# Reading the interface between a minibinder and a TetR/AcrR regulator

The target was a transcriptional regulator of the TetR/AcrR family. Its site was a mostly helical surface that mixed nonpolar patches with polar and charged side chains.

Target sequence: MSVHDADHPDGAEDRPAEDRPGADERIVAATLQLLRDRGPAGVNVEAVAAASGVAKTTIYRRYADRDALIVAAIDAATTEVTLPEGMSTYDTLHWLLGAARVRVQDIVGRGTVAAILIDDDGQFTEQLRVMIRHRSHQLVAFLDEAVARGDLRQGLDVKLTVSVLLGAAVGHVIRGGEPDEEWADRLLTLLWPALTPPAE

Starting minibinder, 78 residues: LSERLREHFRRQGLKFSPQIVQYALENVVHDGLLTEEEVRAAIRDAPEEELVAVFEEGGNSRKAARSIARELRRTAAQ

This is the structural model for those sequences.
């Protein structure tokens, strides 16, 4: 219902609302695009306003600063995933590795990863660390349940396993040059003997 | 109990948006430091000014700290 939104043509008076993204959706999409293209240094209210078509005053009203924009955009794009049903523990982990790689490569981006590594004490990086820990709970719960079922070995260090898998996804994105499906399969082939109960 | 939770928020709630503060609470529960009920009870039963002081000590403005504390209390009441 924006009367002053000039970058949305109104050729159809009764166009359904779901055909036009709201201001928050446009802000998030523009922020993520700028983050991918320019890293966090390229994100600011003026750039987001230009890319989203949302007035700067509207953006300032909803987001305190650039860091809040980036955190909100990453949060919106990295909500809890729906685990596929009917897959083995191995296939579920393989799928989760692919999802983690996409999040690191296509949503968070190499520039944001670099910012986390450089700015240990920043308000920005602390919020991202809280979010990363929060997102890992789904994988921790999955691994705990797999241990309880006997699919993974008793005594598995689940928190360390999560750390290894996240680190491998980051390393894959940084290294580059390897197909995503080959990487996940090779990684799990390497790790699987350590994750599963000992053979007879 | 209230002291352990207050110390945790001092480390986690510094100039954070309310949504990130909520994630920090959920991390505490998931880590097994406190149960969900224990967190909700502490937030509900603590004076608002005590919660505000924790977030102010962490560097938030008084207005932001009050907003965070009220959101946490609202969530805990559910």
């Amino acid at each position: 219902m924006s009367v002053h939104d000039a970058d949305h043509p109104d050729g159809a008076e009764d166009r359904p609302a779901e055909d036009r993204p709201g201001a928050d959706e446009r802000i998030v999409a523009a922020t993520l695009q700028l983050l991918r293209d320019r890293g966090p240094a390229g994100v600011n209210v003026e750039a987001v306003a230009a890319a989203s078509g949302v007035a700067k005053t509207t953006i300032y009203r909803r987001y305190a600063d650039r860091d809040a924009l980036i955190v909100a955009a990453i949060d919106a794009a990295t909500t809890e995933v729906t685990l596929p049903e009917g897959m083995s523990t191995y296939d579920t982990l393989h799928w989760l590795l692919g999802a983690a790689r996409v999040r690191v490569q296509d949503i968070v981006g190499r520039g944001t990863v670099a910012a986390i590594l450089i700015d240990d004490d920043g308000q920005f990086t602390e919020q991202l660390r809280v979010m990363i820990r929060h997102r890992s709970h789904q994988l921790v719960a999955f691994l705990d349940e797999a241990v309880a079922r006997g699919d993974l070995r008793q005594g598995l260090d689940v928190k360390l396993t999560v750390s290894v898998l996240l680190g491998a996804a980051v390393g894959h994105v940084i290294r580059g040059g390897e197909p995503d499906e080959e990487w996940a399969d090779r990684l799990l082939t390497l790790l699987w003997p350590a994750l599963t109960p000992p053979a007879e | 109990l209230s002291e352990r939770l207050r110390e945790h928020f001092r480390r986690q709630g510094l100039k954070f948006s309310p949504q990130i503060v909520q994630y920090a609470l959920e991390n505490v529960v998931h880590d097994g430091l406190l149960t969900e009920e224990e967190v909700r009870a502490a937030i509900r039963d603590a004076p608002e000014e005590e919660l505000v002081a924790v977030f102010e000590e962490g560097g938030n403005s008084r207005k932001a700290a009050r907003s965070i504390a009220r959101e946490l209390r609202r969530t805990a009441a559910q």

The binder's helix 2 lay against target residues including V130, R133, H134 and H137, while the preceding loop met target Q123, E126 and Q127. All structures and effects on binding came from a prediction model, not from laboratory measurements.

Each candidate was made from the working design, meaning the best so far, and compared with it. Edited residues always belong to the binder.

## 1. D31->V

D31, on helix 2, formed a salt bridge with target R133. In the prediction, valine rendered the binder far less sticky toward the target. No reliable pose emerged, but losing the charge that paired with arginine was a plausible cause.

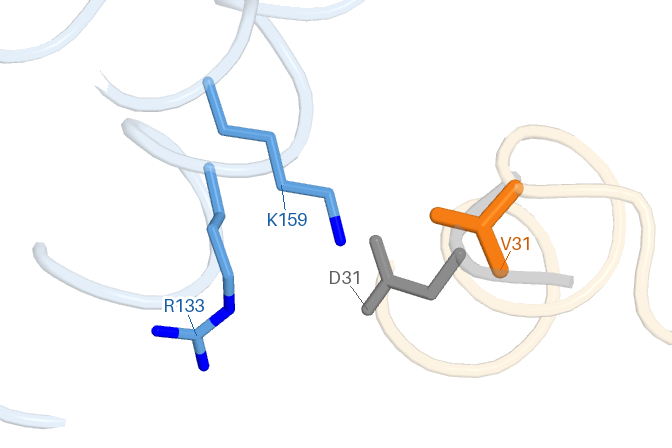
D31->V near target R133 and K159, with the old side chain gray, the new one orange and target residues blue. Each close-up shows one of several predicted models, with close polar atoms joined by dashes; some don't hold up in repeat predictions, and the text doesn't count them.

## 2. Y23->T

Y23, on helix 2, hydrogen-bonded to target D75 and rested against D75, M131 and H134. The edit badly hurt predicted binding, and the model could not place the binder with confidence. Threonine kept a hydroxyl but probably lacked the reach and broad surface of the ring.

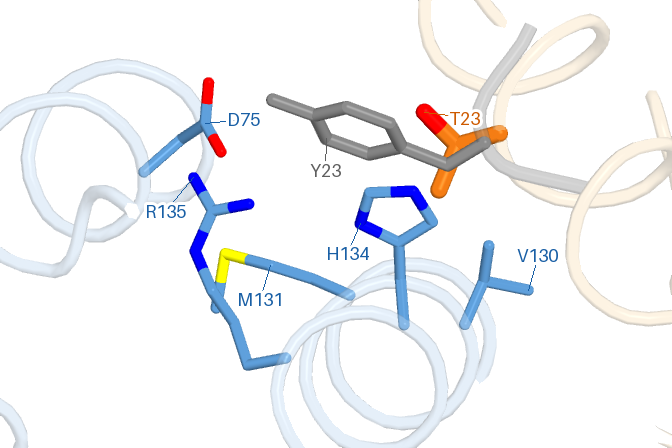
Y23->T with target D75, V130, M131, H134 and R135.

## 3. Y23->R/E26->T/D31->W

Along helix 2, Y23 and E26 hydrogen-bonded to target D75 and H134 respectively, and D31 paired with target R133. This candidate was expected to grip far more loosely than the working design. Its contacts were unresolved, though it gave up both the ring and the charge implicated earlier.

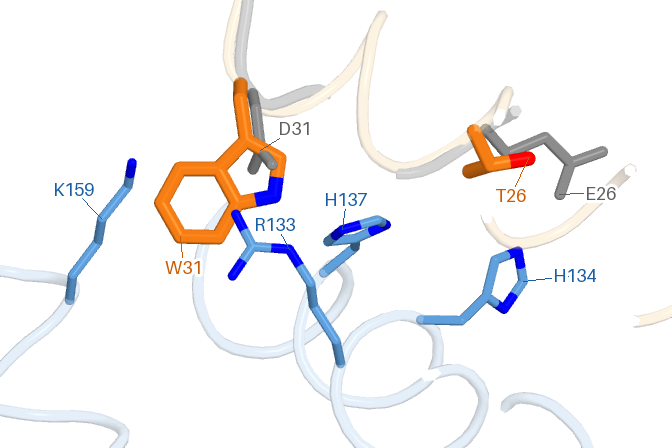
D31->W/E26->T laid onto the earlier pose, beside target R133, H134, H137 and K159.

## 4. K15->N/E26->L/H30->L

The backbone of loop residue K15 bonded to target Q123, E26 bonded to target H134, and H30 on helix 2 touched target H137 and V140. Per the model, binding moved sharply downward, with no dependable pose. Leucine could not supply the side-chain hydrogen bond of E26, which may have contributed.

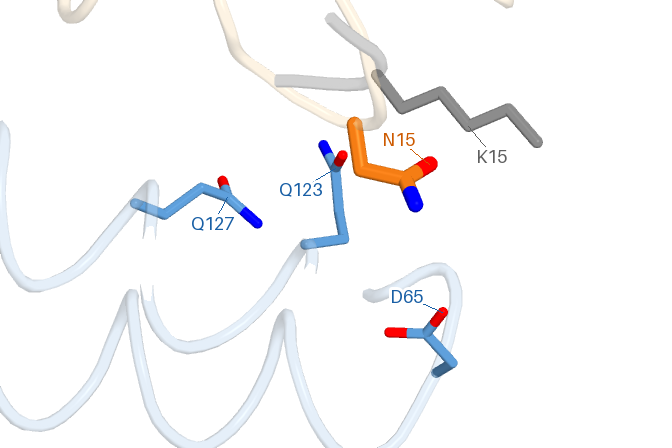
K15->N laid onto the earlier pose, near target D65, Q123 and Q127.

## 5. I20->G/Y23->A/N27->T

On helix 2, I20 nestled among target V71, Q127, V130 and M131, and Y23 reached target D75. N27 hydrogen-bonded to target H137 and the backbone of V130 and H134. Carrying these edits, the binder was predicted to attach far less firmly. Its placement was uncertain, but removing two large side chains probably stripped away much of the packing.

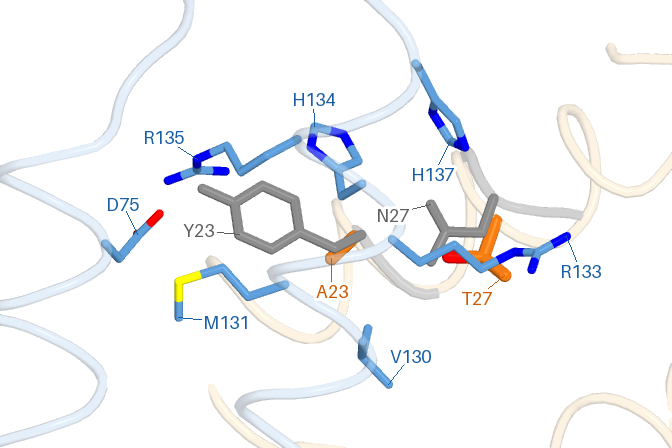
Y23->A/N27->T laid onto the earlier pose, with target D75, V130, M131, H134 and H137.

## 6. N27->D/H30->D/E71->Q

N27 and H30 both met target H137, whereas E71 on helix 5 had no lasting partner. Modelled engagement was severely impaired, and no clear pose remained. Aspartate lacks the amide with which asparagine donates hydrogen bonds, one possible explanation among three edits.

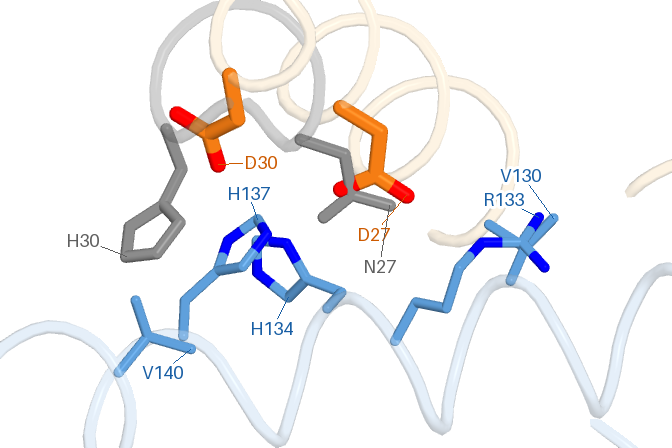
N27->D/H30->D with target V130, R133, H134, H137 and V140.

## 7. N27->Y

Besides making hydrogen bonds, N27 fitted against target R133 and H134. Tyrosine alone made the binder much less sticky in the model. Although no new contacts could be trusted, the result suggested that a bulky ring could not replace a compact amide so near the target backbone.

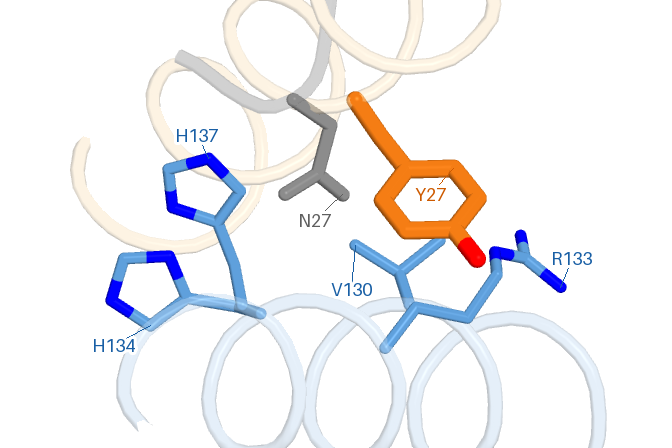
N27->Y among target V130, R133, H134 and H137.

## 8. F16->N/S17->T/N27->F

In the loop, F16 lay against target E126 and Q127, and the S17 backbone bonded to that same glutamine. N27 held its hydrogen bonds to the target helix. Together, the edits greatly hurt computed binding and left the pose in doubt. Lost aromatic packing and lost amide bonds could both have mattered.

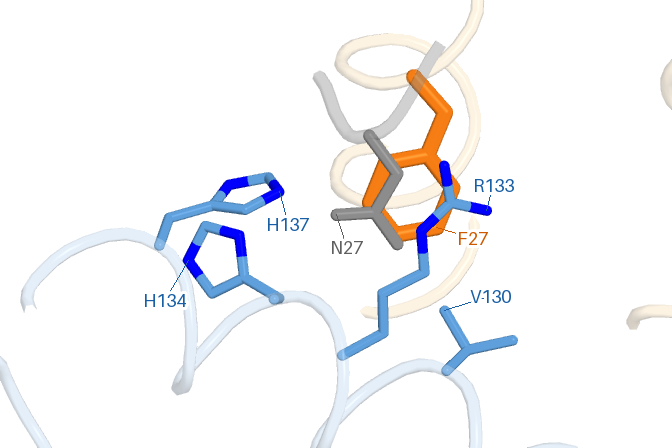
N27->F beside target V130, R133, H134 and H137.

## 9. K15->H/S17->T/N27->T

K15 and S17 used their backbones to bond to target Q123 and Q127, while N27 bridged target V130, H134 and H137. The predicted grip was looser than that of the working design. No pose was convincing, but threonine was probably too short to reproduce the bonds of asparagine.

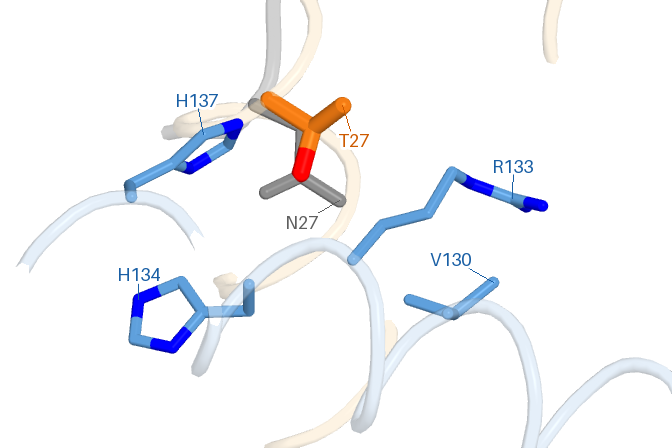
N27->T with target V130, R133, H134 and H137.

## 10. A24->K

A24, on helix 2, only grazed target V130. With lysine there, modelled binding fell steeply. The binder found no settled position, perhaps because a long, charged side chain fitted poorly beside a nonpolar valine.

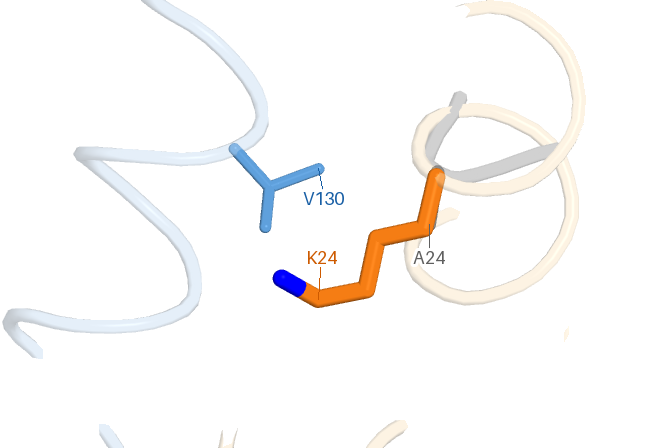
A24->K laid onto the earlier pose, next to target V130.

## 11. L14->S/F16->L/N27->I

Loop residue L14 brushed target Q123, F16 covered target E126 and Q127, and N27 bonded to the target helix. The candidate was expected to attach less firmly. Its interface was undetermined, although the inability of isoleucine to form side-chain hydrogen bonds offered one likely reason.

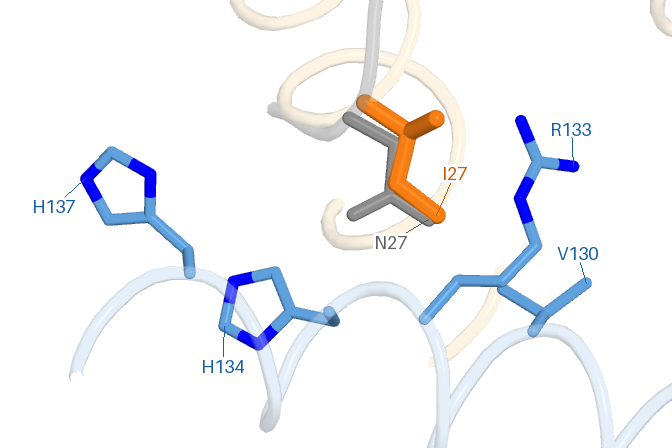
N27->I near target V130, R133, H134 and H137.

## 12. E26->N/N27->V/H30->S

E26, N27 and H30 together engaged the target helix around H134 and H137. Predicted engagement was heavily impaired, with no trustworthy pose. Shortening two side chains and removing the amide at position 27 may have dismantled this polar cluster. The starting sequence remained the working design.

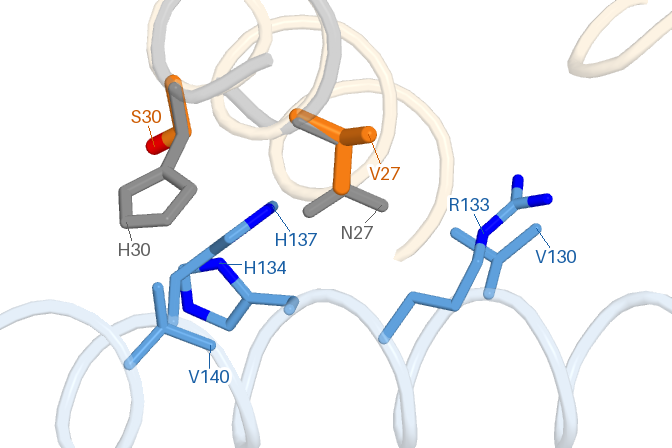
N27->V/H30->S with target V130, R133, H134, H137 and V140.

## 13. A69->V

A69, on helix 5, made no persistent contact with the target. Valine rendered the binder far stickier in the prediction, and this candidate became the working design.

V69 had no steady target partner either, but the backbone of binder G59 gained a hydrogen bond to target R133. Direct contacts at the edited position did not explain the gain. The larger nonpolar side chain may have adjusted packing within the binder and so positioned the loop containing G59.

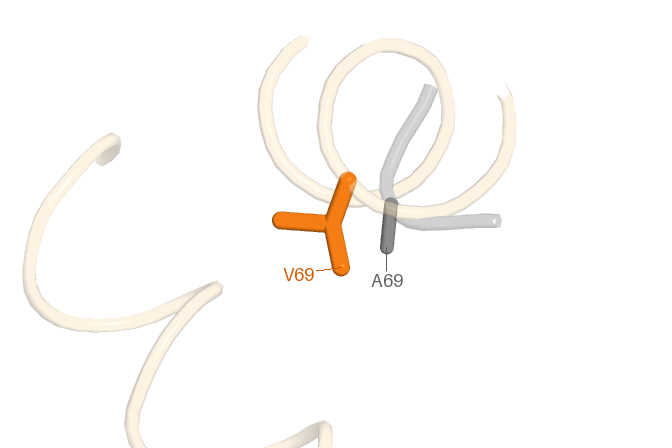
A69->V, with the old binder laid onto the new pose and no target residue close enough to draw.

## 14. G58->L

G58, on helix 4, made only glancing contact with target R133. The edit hurt predicted binding.

L58 leaned on that arginine and bonded to it through the backbone, while binder D31 gained a salt bridge to target R133 and a backbone bond to target K159. However, binder G59 lost its bond to target R133, and binder S61 exchanged its hydrogen bond to target E126 for a backbone one. The earlier loop arrangement may have been worth more than the added contacts.

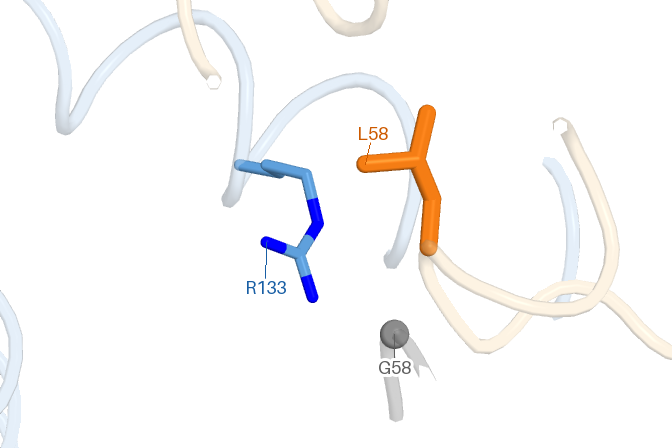
G58->L beside target R133.

## 15. K15->Y/N27->D/S61->P

K15 bonded through its backbone to target Q123, N27 to the target helix, and loop residue S61 to target E126. The modelled grip was far looser than that of the working design. No pose was secure, but the loss of hydrogen-bond donors at positions 27 and 61 was a reasonable suspect.

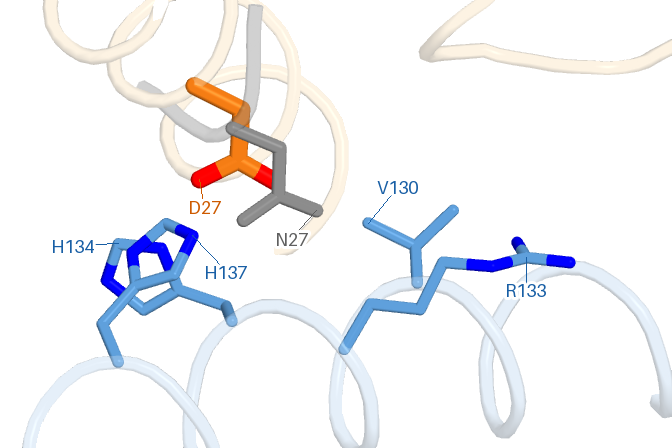
N27->D among target V130, R133, H134 and H137.

## 16. S61->P

Here S61, the hydrogen-bond partner of target E126, changed alone. Computed binding dropped sharply, and the binder could not be reliably placed. Proline removes the hydroxyl and restricts the backbone, either of which could have unsettled this loop.

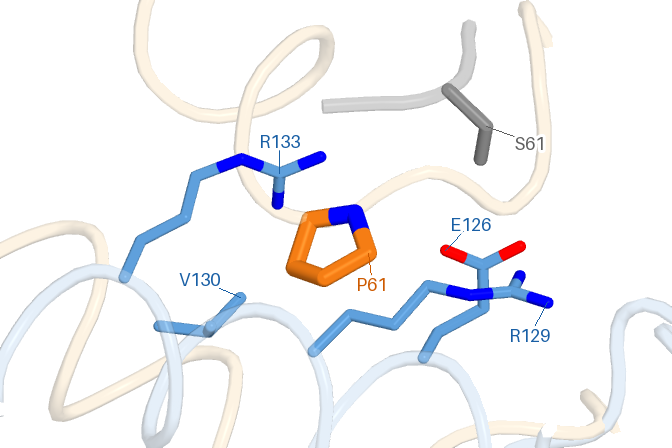
S61->P laid onto the earlier pose, with target E126, R129, V130 and R133.

## 17. E49->R/G58->L/S61->P

E49 on helix 4 had no regular target contact, G58 skimmed target R133, and S61 bonded to target E126. With all three edits, the binder was predicted to attach less firmly.

R49 found no steady partner, L58 packed against and backbone-bonded to target R133, and P61 rested on target E126. At target R133, binder D31 gained a salt bridge while binder G59 lost its bond. The setback was smaller than with proline alone, so the accompanying edits may have partly compensated.

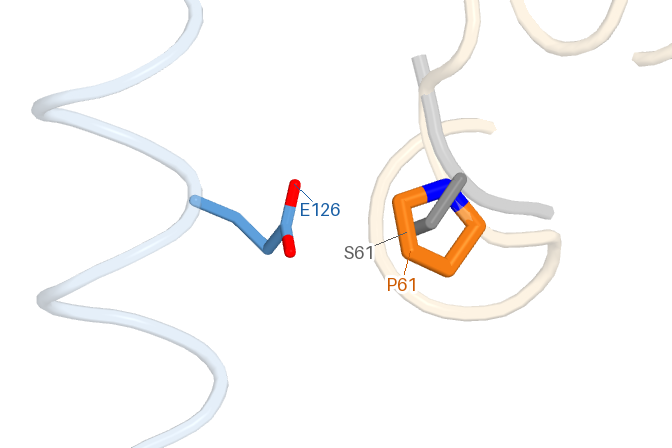
S61->P next to target E126.

## 18. L14->F/K15->Y/H30->A

In the working design, L14 lay against target Q123, the K15 backbone bonded to it, and H30 touched and hydrogen-bonded to target H137. Predicted engagement was enhanced, and all three edits were kept.

F14 spread across target D121, G122, Q123 and E126. Y15 retained the backbone bond and reached target A64, while A30 still touched target H137 without the hydrogen bond. Binder A24 settled against target V130, and binder Y23 lost its packing with target M131. Broader aromatic coverage of the target's loops plausibly helped, although no edit was tested alone.

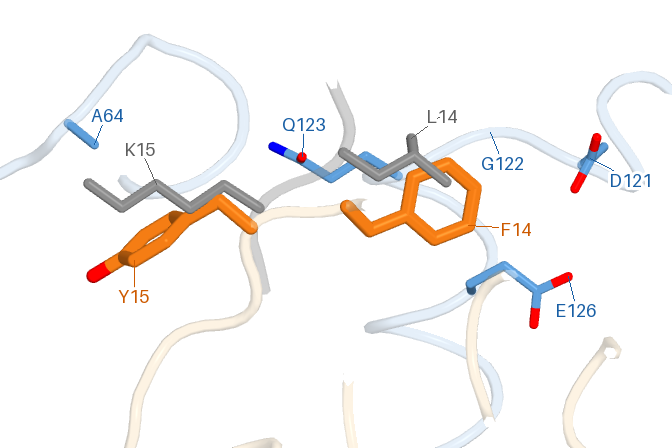
L14->F/K15->Y with target A64, D121, G122, Q123 and E126.

## What the target wants from a binder

The best design overall was candidate 18, carrying L14->F/K15->Y/H30->A/A69->V, with predicted binding far above that of the start.

Final sequence: LSERLREHFRRQGFYFSPQIVQYALENVVADGLLTEEEVRAAIRDAPEEELVAVFEEGGNSRKAARSIVRELRRTAAQ

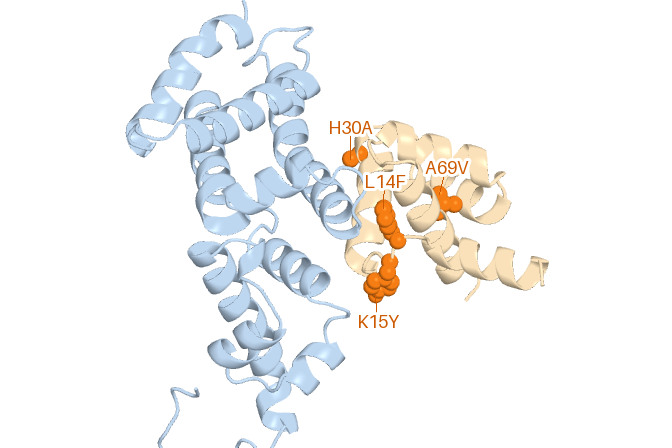
The whole final complex, with the target pale blue, the binder pale orange and side chains that differ from the start as orange spheres.

On binder helix 2, the predictions favored a tyrosine at 23 reaching target D75, a small residue at 24, and an asparagine at 27 bonding to the target backbone. They also favored keeping aspartate at 31, which finally paired with target K159 and hydrogen-bonded to target H137. Nonpolar I20 and polar E26 completed this face, and alanine was acceptable at 30, though these positions changed only in combinations.

Around that helix, the predictions favored aromatic residues at binder positions 14 to 16, again on combined evidence, along with valine at 69 and a loop presenting G59 to target R133 and S61 to target E126. They disfavored lysine at 24, leucine at 58, proline at 61, and every candidate that replaced Y23, N27 or D31.